Target, human transcription elongation factor 1 homolog: MGRRKSKRKPPPKKKMTGTLETQFTCPFCNHEKSCDVKMDRARNTGVISCTVCLEEFQTPITYLSEPVDVYSDWIDACEAANQ

Starting antibody Fv: VH: EVQLVESGGGLVQPGGSLRLSCAASGFTFLGRWMNWVRQAPGKGLEWVGEILSSPFSYTTHYAESVKGRFTISRDDSKNSLYLQMNSLKTEDTAVYYCARLHPYISEDRTLWYSFDPWGQGTTVTVSS VL: DIVMTQTPLSLSVTPGQPASISCKSSQSLLTDEGDTYLNWVLQKPGQSPQRLIYEVSKLASGVPDRFSGSGSGTDFTLKISRVEAEDVGVYYCMQLLGGTTFGQGTKLEIK

The two are predicted to dock like this:
């Protein structure tokens, strides 16, 4: 009945040069697309910093974490500080 | 001005104990990973250990030469790092530095770390 | 533990001449993300250590461009194209991949 698809190698993983785009808005200076994220999987840490005001944040990550999760953690930390 | 200042060094007999302190100023101490490094007289630098920040549950790691004898702790409310040294040996004689591990993301989007700043050091002498 | 081995341990150089220091790690310092956690620090006589080179080849702020770093994986080199009197001190490579370890240091002197 159904034909089994041939096995294909998964596409090669792109070498992560990390977050090539500054796509996040800084929670301190509000400059758009100013924040860079790097995932340091050797240390299980996500690092985010603003290229304009130089504010930065470091948070634990897992193998499932994405750059947006690091940014979300930073936003959550800033909101908690403002309570 | 970003600064680290060690204190608590002195002369102690083998088998004794000593507690070092490192006071931080000019930066947000909360959230930074901190390190102890030592230098025996006329010798090179030797990493002693690290303590991570609160989001990382203050996890510690130690050089094999001090494991089980030394304990690193911190008090974020006092901007202070500590090194408790027990069962001291003559081989522990050194200048002890504290250092901040600081992450950087460069313009070419590489991540790198440095020890910056380093303190001025405090001298521990273990001698009968 | 990642062992860092420096050669030479001592180097005496005529001013204006080049210097080269080798550092080898017991395992690769390259991460899956393409970063290499190898730094160089300098300890000038009577001072605390200070940053010199990061990520194999990136010069710290204020470091003259006569300094350069290179290498990959397990083999790294620090070069000074023209040694000056202010360059005297002990140079350490250090790895930041698994804990932190230093090479033995290379003492640079002017002859």
């Amino acid at each position: 009945m159904g034909r089994r698809k041939s096995k294909r190698k998964p596409p090669p993983k792109k070498k992560m040069t990390g977050t090539l785009e500054t796509q996040f808005t800084c929670p301190f200076c509000n400059h758009e697309k100013s924040c860079d994220v790097k995932m340091d999987r050797a240390r299980n840490t996500g690092v985010i910093s603003c290229t304009v005001c130089l504010e930065e944040f470091q948070t634990p990550i897992t193998y499932l974490s994405e750059p947006v999760d690091v940014y979300s953690d930073w936003i959550d930390a800033c909101e908690a500080a403002n309570q | 001005e970003v600064q680290l200042v060690e204190s608590g060094g002195g002369l102690v007999q083998p088998g004794g104990s000593l507690r070092l302190s490192c006071a931080a100023s000019g930066f947000t101490f909360l959230g930074r990973w901190m390190n102890w490094v030592r230098q025996a007289p006329g010798k090179g630098l030797e990493w002693v250990g690290e303590i991570l920040s609160s989001p990382f549950s203050y996890t510690t790691h130690y050089a094999e030469s001090v494991k089980g004898r030394f304990t690193i702790s911190r008090d974020d409310s006092k901007n202070s790092l500590y090194l408790q040294m027990n069962s001291l040996k003559t081989e522990d004689t050194a200048v002890y530095y504290c250092a901040r591990l600081h992450p950087y993301i460069s313009e070419d989007r590489t991540l790198w770390y440095s020890f910056d700043p380093w303190g001025q050091g405090t001298t521990v002498t273990v001698s009968s | 533990d990642i062992v860092m081995t420096q050669t030479p341990l001592s180097l005496s150089v005529t001013p204006g001449q080049p210097a080269s220091i080798s550092c080898k790690s017991s395992q690769s310092l390259l991460t899956d993300e393409g970063d290499t956690y190898l730094n160089w620090v300098l300890q000038k006589p009577g001072q605390s250590p200070q940053r010199l080179i990061y990520e194999v080849s990136k010069l710290a702020s204020g470091v003259p461009d006569r300094f350069s770093g290179s290498g990959s994986g397990t083999d790294f080199t620090l070069k000074i194209s023209r040694v000056e009197a202010e360059d005297v001190g002990v140079y350490y490579c250090m790895q930041l991949l698994g804990g932190t370890t230093f090479g033995q240091g290379t003492k640079l002197e002017i002859k």

The site lies mainly on the target's strands and the Arg41–Arg43 loop. CDR-H3 covers Asp36–Asp40 and Val47, CDR-H2 meets Thr45 and Gln58–Pro60, CDR-H1 reaches Arg43 and Glu56, and VL borders Asp40–Arg43. Binder residues always carry VH or VL, and unprefixed residues belong to the target. Numbering is sequential along each chain.

All structures and changes in binding described here are computed predictions, not measurements. Each design is made from the running best, initially the starting Fv, and compared with it.

## Design 1

VH Trp33Gln, VH Ile105Phe and VL Leu96Trp are combined. The original tryptophan rests against Arg43, the leucine's backbone hydrogen-bonds to that arginine, and the isoleucine covers Asp36–Lys38, Val47 and Ile48. The design ranks worse. VH Gln33 hydrogen-bonds to Arg43, VL Trp96 trades the backbone bond for packing, and VH Phe105 reaches Ser49 instead of Ile48. The rearrangement around Arg43 may be costly, but no mutation is isolated.

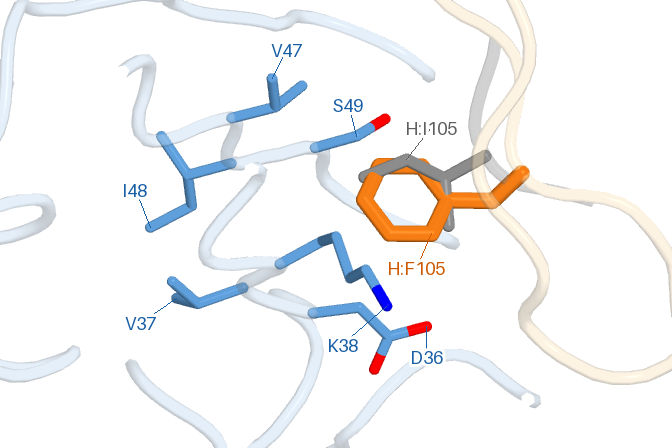
VH Ile105Phe beside Asp36–Lys38 and Val47–Ser49, with the old side chain gray, the new one orange and target residues blue. Each close-up shows one of several predicted models, with close polar atoms joined by dashes; some don't hold up in repeat predictions, and the text doesn't count them.

## Design 2

VH Pro55Ala, VH Ile105Trp and VH Arg109His replace a proline against Pro60, the isoleucine on the strands, and an arginine that pairs with Asp36 and contacts Thr19, Val37 and Lys38. Computed binding drops sharply. The complex has no reliable geometry, so crowding by tryptophan and loss of charge are only possible explanations.

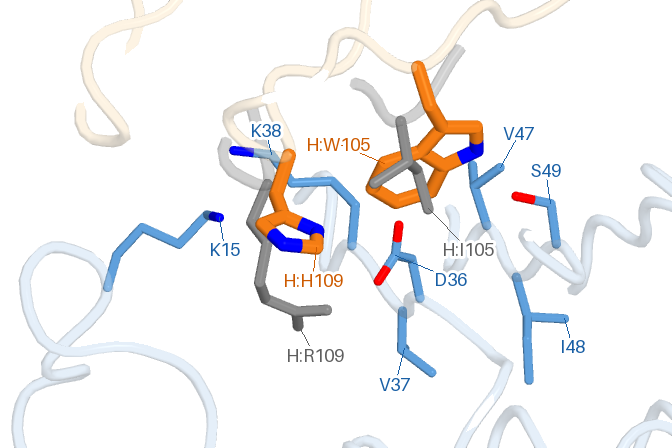
VH Ile105Trp and VH Arg109His near Asp36–Lys38 and Val47–Ser49.

## Design 3

VH Leu101Asp, VH Arg109Tyr and VH Leu111Trp alter a leucine grazing Arg43, the partner of Asp36, and a leucine lying over Lys38, Asp40 and Val47. This scores far below the running best, and its placement is uncertain. Added bulk and a more negative CDR-H3 may both suit these aspartate-bearing strands poorly.

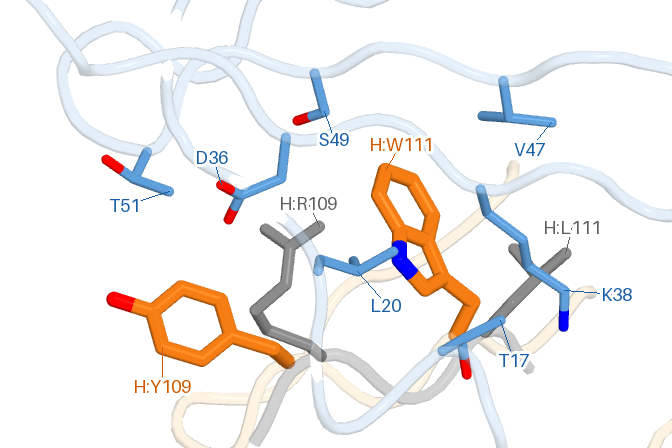
VH Leu111Trp and VH Arg109Tyr near Asp36, Lys38 and Val47.

## Design 4

VH Arg109Gly removes the side chain paired with Asp36, while VL Glu33Asp shortens one touching Arg41. The Fv is predicted to bind more weakly. VH Gly109 retains only its backbone bond to Lys38, and VH Ile105 leaves Asp36 and Val47. VL Asp33 bonds to the Arg41 backbone but lies near the like-charged Asp40. Either electrostatic change could contribute.

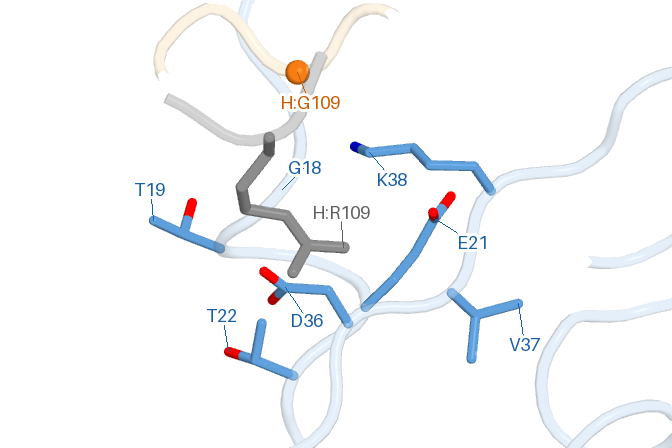
VH Arg109Gly near Thr19 and Asp36–Lys38.

## Design 5

VH Phe56Asn replaces a ring seated against Thr45, Gln58, Thr59 and Pro60. The result ranks far worse. Asparagine hydrogen-bonds to Thr59 and touches Pro60, but leaves Thr45 and Gln58, and the salt bridge from VH Arg32 to Glu56 disappears. A polar contact apparently cannot replace the ring's broad packing.

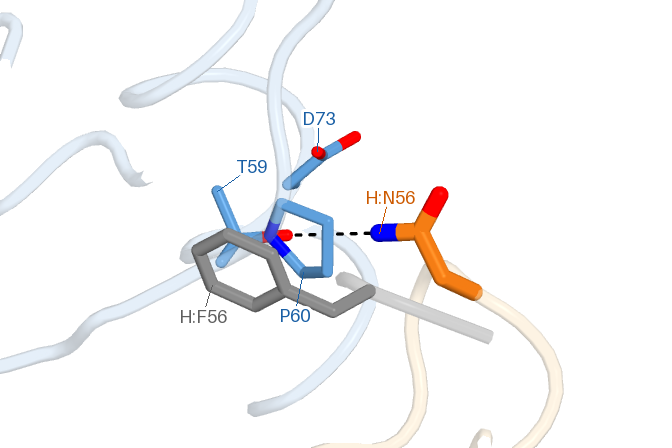
VH Phe56Asn near Thr59, Pro60 and Asp73, with the old binder overlaid on the new pose.

## Design 6

VH Phe56Asp changes the same ring, and VL Leu96Ser changes the residue whose backbone bonds to Arg43. By the model, this Fv is far less likely to bind. No dependable contacts emerge, although burying a carboxylate where a nonpolar ring sat would plausibly be costly.

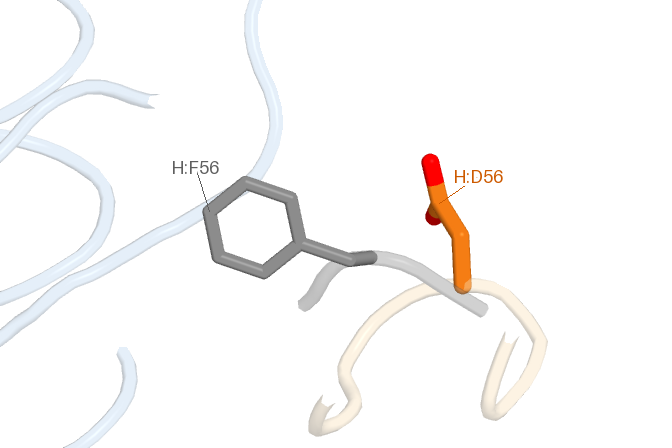
VH Phe56Asp, with the old binder overlaid on the new pose and no target residue close enough to draw.

## Design 7

VH Arg109Gly, removing the partner of Asp36, accompanies VH Thr110Arg at a position without persistent target contact. Computed binding is essentially unchanged, and the starting Fv remains the running best. VH Gly109 keeps the backbone bond to Lys38, VH Arg110 finds no stable partner, and VH Glu107 and VH Asp108 reach Thr17 and Lys15, respectively. The relocated positive charge may compensate for the missing one.

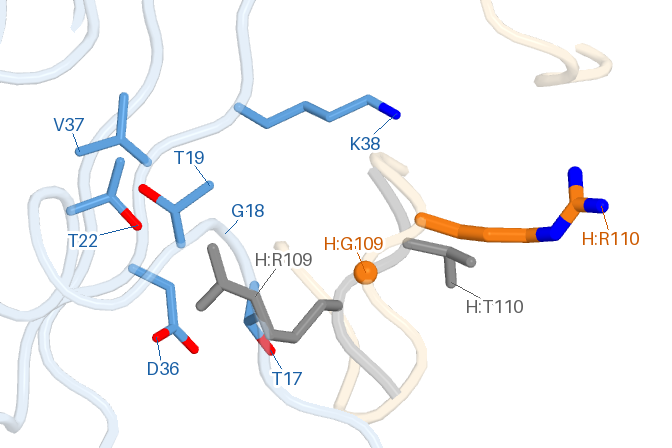
VH Arg109Gly and VH Thr110Arg near Thr17–Thr19 and Asp36–Lys38.

## Design 8

VH Phe56Ser, VH Leu111Ile and VL Asp35Pro replace the ring on Thr45 and Gln58–Pro60, the leucine over Lys38, Asp40 and Val47, and an aspartate without lasting contact. The design scores far below the running best. VH Ile111 preserves the leucine's partners and VL Pro35 remains unengaged, whereas VH Ser56 touches only Pro60. In light of design 5, the missing ring is the likeliest cause.

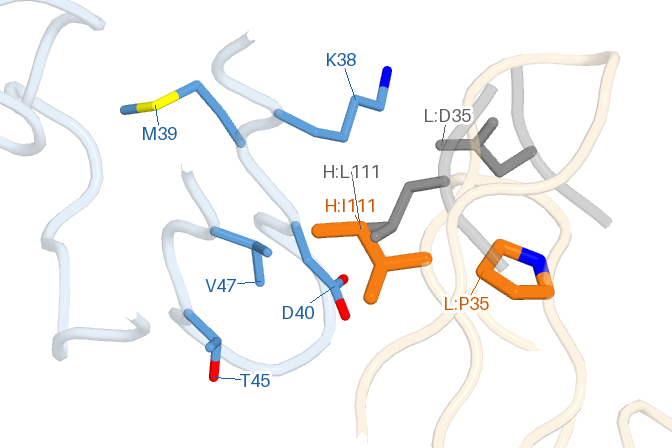
VH Leu111Ile and VL Asp35Pro near Lys38–Asp40, Thr45 and Val47.

## Design 9

VH Gly31Phe, VH Arg32Lys and VH Leu52Arg change a glycine skimming Gln58, an arginine paired with Glu56, and a leucine with no regular partner. Computed binding goes up, and all three mutations enter the running best. VH Phe31 nestles against Phe28, Phe57 and the helical residues Ala77 and Cys78. VH Lys32 keeps the salt bridge, and VH Arg52 makes no sustained contact. Covering the hydrophobic patch probably explains the gain, though that mutation is not tested alone.

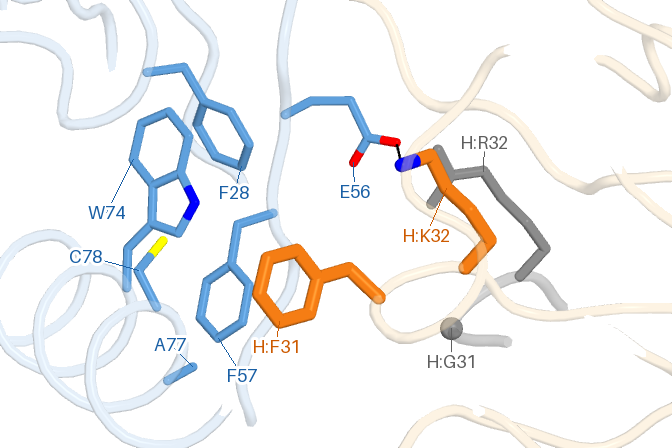
VH Gly31Phe and VH Arg32Lys beside Phe28, Glu56, Phe57, Trp74, Ala77 and Cys78.

## Design 10

VH Arg109Asp reverses the charge of a residue bonded to Asp36 and the Val37 backbone, and VL Glu33Asp shortens the acid beside Asp40 and Arg41. The pair ranks worse. VH Asp109 bonds only to Lys38, through its backbone, while VL Asp33 gains hydrogen bonds to Lys15 and Arg41 but stays near Asp40. An acid is probably a poor neighbor for Asp36.

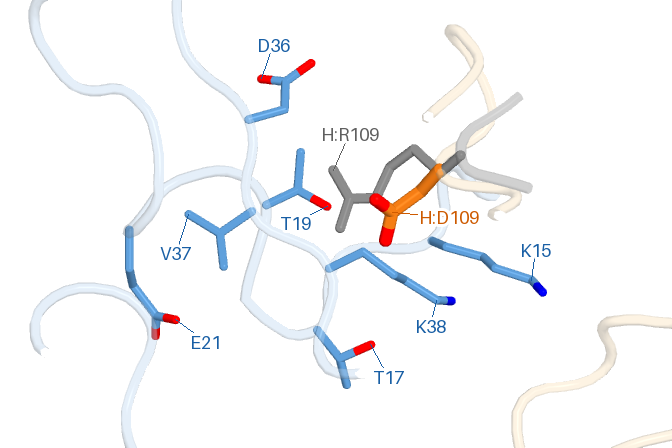
VH Arg109Asp near Glu21 and Asp36–Lys38.

## Design 11

VH Arg109Gly alone removes the side chain reaching Asp36 and Val37. Weaker binding is predicted. Glycine offers a backbone bond to Lys38 but no salt bridge, and VH Ile105 loses Val37. The arginine thus appears useful, supporting the idea that VH Thr110Arg compensates in design 7.

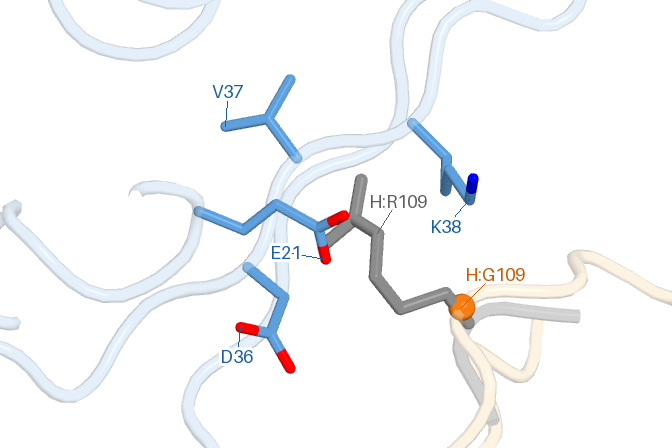
VH Arg109Gly beside Glu21 and Asp36–Lys38.

## Design 12

VL Glu33Tyr replaces the glutamate that touches Arg41 and lies near Asp40. It scores about level with the running best and is not kept. Tyrosine lies against Arg41 and Ala42 and removes the like-charge pairing, while VH Ile105 loses Val37. The contacts do not clearly explain the lack of benefit.

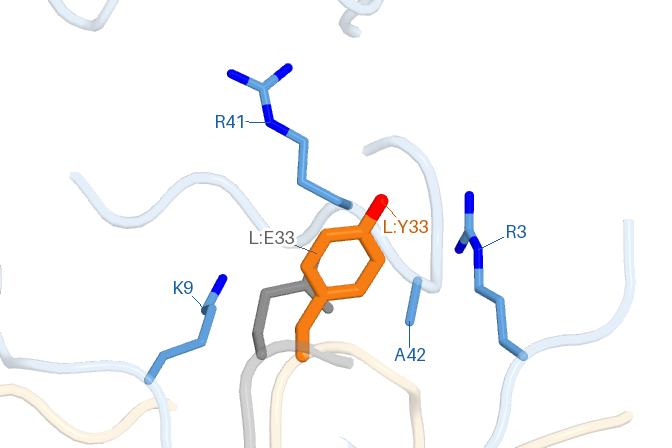
VL Glu33Tyr near Arg3, Lys9, Arg41 and Ala42, with the old binder overlaid on the new pose.

## Design 13

VH Lys32His, VH Pro103Ala and VH Arg109Asn replace the lysine paired with Glu56, a proline against Val47, Glu56 and Gln58, and the arginine paired with Asp36. The ranking hardly moves, so the running best stands. Both salt bridges vanish, although VH His32 still touches Glu56. The backbones of VH Ala103 and VH Asn109 bond to Glu56 and Lys38, respectively. Gains and losses may cancel.

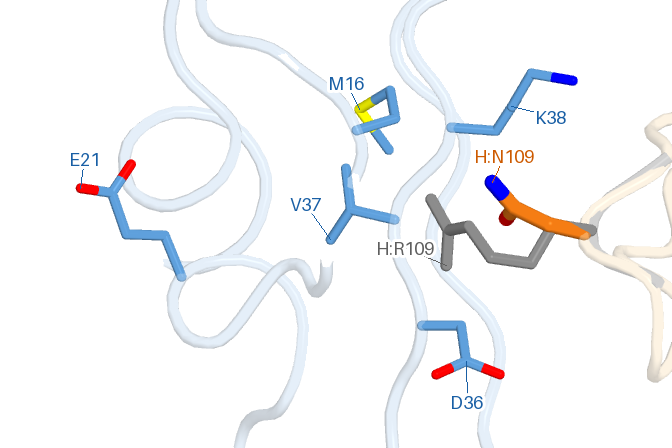
VH Arg109Asn near Met16, Glu21 and Asp36–Lys38.

## Design 14

VH Lys32Arg changes the partner of Glu56, and VH Phe56Ser replaces the ring against Thr45 and Gln58–Pro60. Computed binding falls steeply. VH Arg32 forms salt bridges with Glu55 and Glu56, but VH Ser56 merely brushes Pro60. Extra charge pairing seems unable to offset the lost aromatic packing.

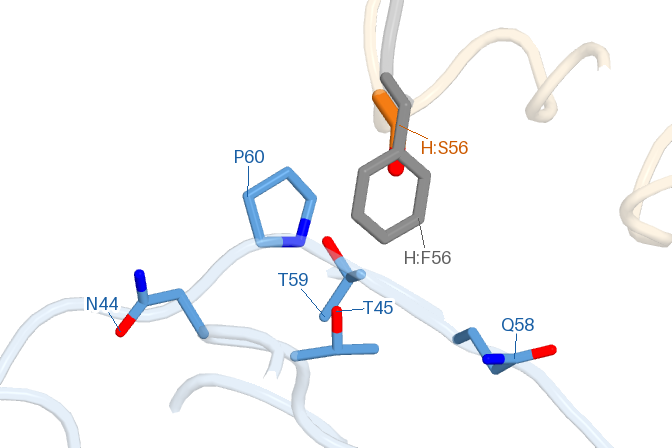
VH Phe56Ser near Asn44, Thr45 and Gln58–Pro60.

## Design 15

VH Pro103Arg and VL Leu97Asp replace the proline on Val47, Glu56 and Gln58 and a leucine in marginal contact with Ala42. The model finds this design much less likely to bind and cannot place it reliably. Arginine may be too large for the proline's space, but the aspartate could also contribute.

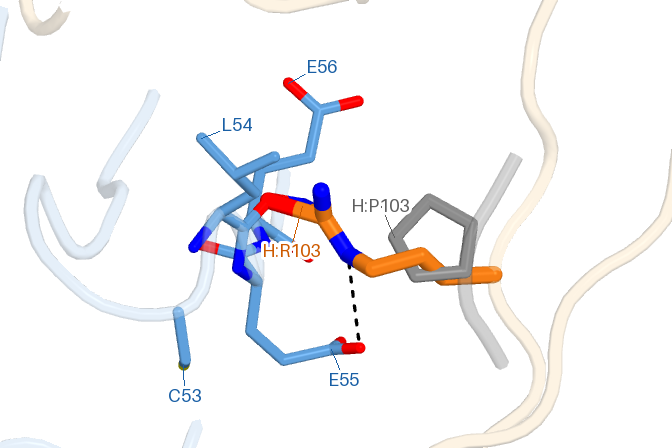
VH Pro103Arg near Cys53–Glu56, with the old binder overlaid on the new pose.

## Design 16

VL Glu33Asp alone shortens the acid next to Asp40 and Arg41. Computed binding holds about steady, and the mutation is not retained. Aspartate adds hydrogen bonds to Lys5 and the Arg41 backbone while remaining near Asp40. The position appears tolerant, which points to the loss of VH Arg109 as the main cost in designs 4 and 10.

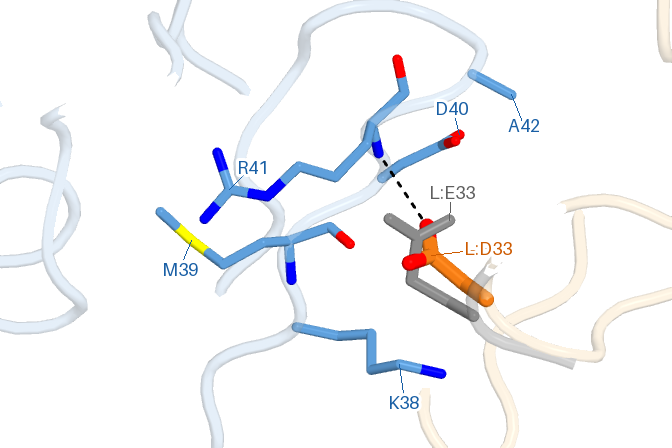
VL Glu33Asp beside Lys38–Ala42.

## Design 17

VH Pro103Ala alone replaces the proline touching Val47, Glu56 and Gln58. The Fv is predicted to bind more tightly and becomes the running best. The alanine backbone hydrogen-bonds to Glu56, VH Tyr104 meets Leu54, and the VH Ile105 backbone bonds to Ser49, although VH Lys32 loses its Glu56 salt bridge. Unlike proline, alanine has an amide hydrogen and no ring restraining its backbone, which probably helps the loop settle against the strands.

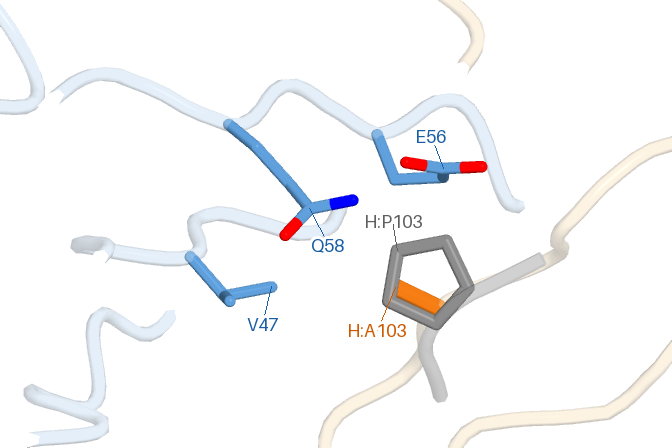
VH Pro103Ala beside Val47, Glu56 and Gln58.

## Design 18

VH Thr28Phe, VH Leu30Ser and VH Ile105Tyr replace a threonine hydrogen-bonded to Glu55, a leucine against Ala81, and the isoleucine covering Asp36–Lys38 and Val47. The combination scores below the running best. VH Phe28 touches the target's Phe28 and Glu55 without the hydrogen bond, VH Ser30 disengages, and VH Tyr105 loses Val47 while keeping its backbone bond to Ser49. Any of these losses could matter.

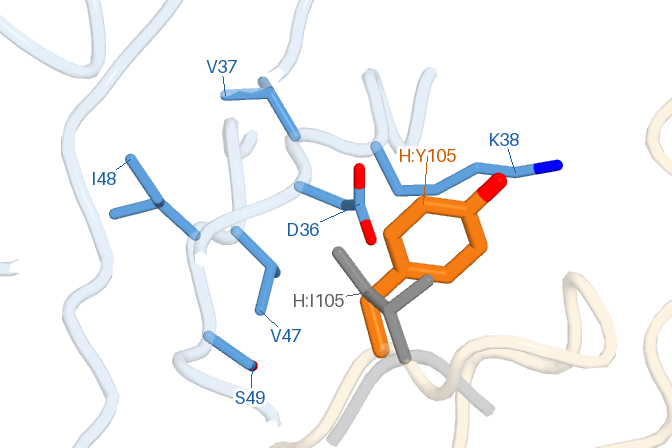
VH Ile105Tyr beside Asp36–Lys38 and Val47–Ser49.

## Design 19

VH His102Leu and VH Tyr104Gln change a histidine against Glu56 and a tyrosine against Ser49 and Leu54. The design ranks slightly better, and both mutations are kept. VH Leu102 only grazes Glu56, VH Gln104 hydrogen-bonds to the Leu54 backbone, and VH Ala103 gains contact with Gln58, while VH Lys32 loses a salt bridge to Glu55. The new hydrogen bond may account for the small gain, but the mutations are not separated.

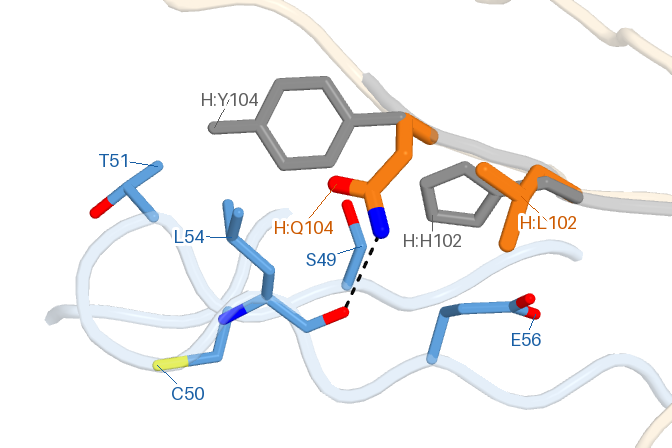
VH Tyr104Gln and VH His102Leu near Ser49–Thr51, Leu54 and Glu56.

## Final design and target preferences

Design 19 is the overall best and ranks far better than the starting Fv. It carries VH Gly31Phe, VH Arg32Lys, VH Leu52Arg, VH His102Leu, VH Pro103Ala and VH Tyr104Gln, with VL unchanged.

Final sequence: VH: EVQLVESGGGLVQPGGSLRLSCAASGFTFLFKWMNWVRQAPGKGLEWVGEIRSSPFSYTTHYAESVKGRFTISRDDSKNSLYLQMNSLKTEDTAVYYCARLLAQISEDRTLWYSFDPWGQGTTVTVSS VL: DIVMTQTPLSLSVTPGQPASISCKSSQSLLTDEGDTYLNWVLQKPGQSPQRLIYEVSKLASGVPDRFSGSGSGTDFTLKISRVEAEDVGVYYCMQLLGGTTFGQGTKLEIK

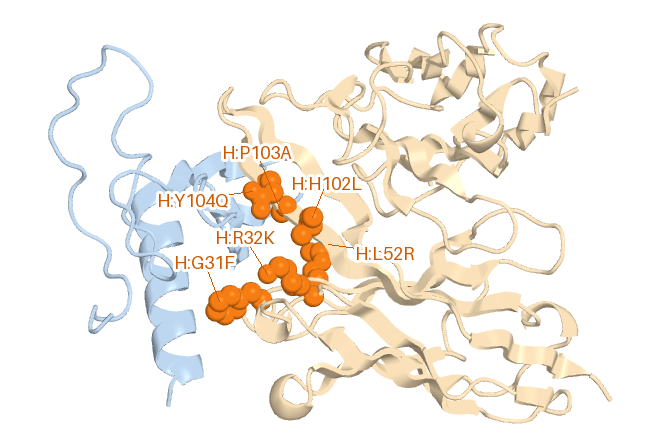
The final complex, with the target pale blue, the binder pale orange and side chains that differ from the start as orange spheres.

The predictions favor aromatic anchors at VH Phe56, against Thr45 and Gln58–Pro60, and VH Phe31, against Phe28, Phe57, Trp74, Ala77 and Cys78. Every design with a small polar or acidic replacement for VH Phe56 ranks far worse. Support for VH Phe31 is less direct, since it arrives with other mutations.

Along the strands, they favor a small residue with an available backbone amide at VH 103, a positive charge at or beside VH 109 near Asp36, and tentatively a hydrogen-bonding side chain at VH 104. Aliphatic VH Ile105 and VH Leu111 cover Lys38 and Val47. Designs with aromatics at either position all rank worse, though always alongside other mutations. VH Tyr113 and VL Tyr37, never varied, hydrogen-bond to Asp40, while VH Trp33 and the VL Leu96 backbone hold Arg43. VL 33 accepts glutamate, aspartate or tyrosine with little computed difference.

By the model, the main things to avoid are losing the VH Phe56 ring, stripping positive charge from the loop near Asp36 and, less certainly, adding bulk where CDR-H3 already lies close to the strands.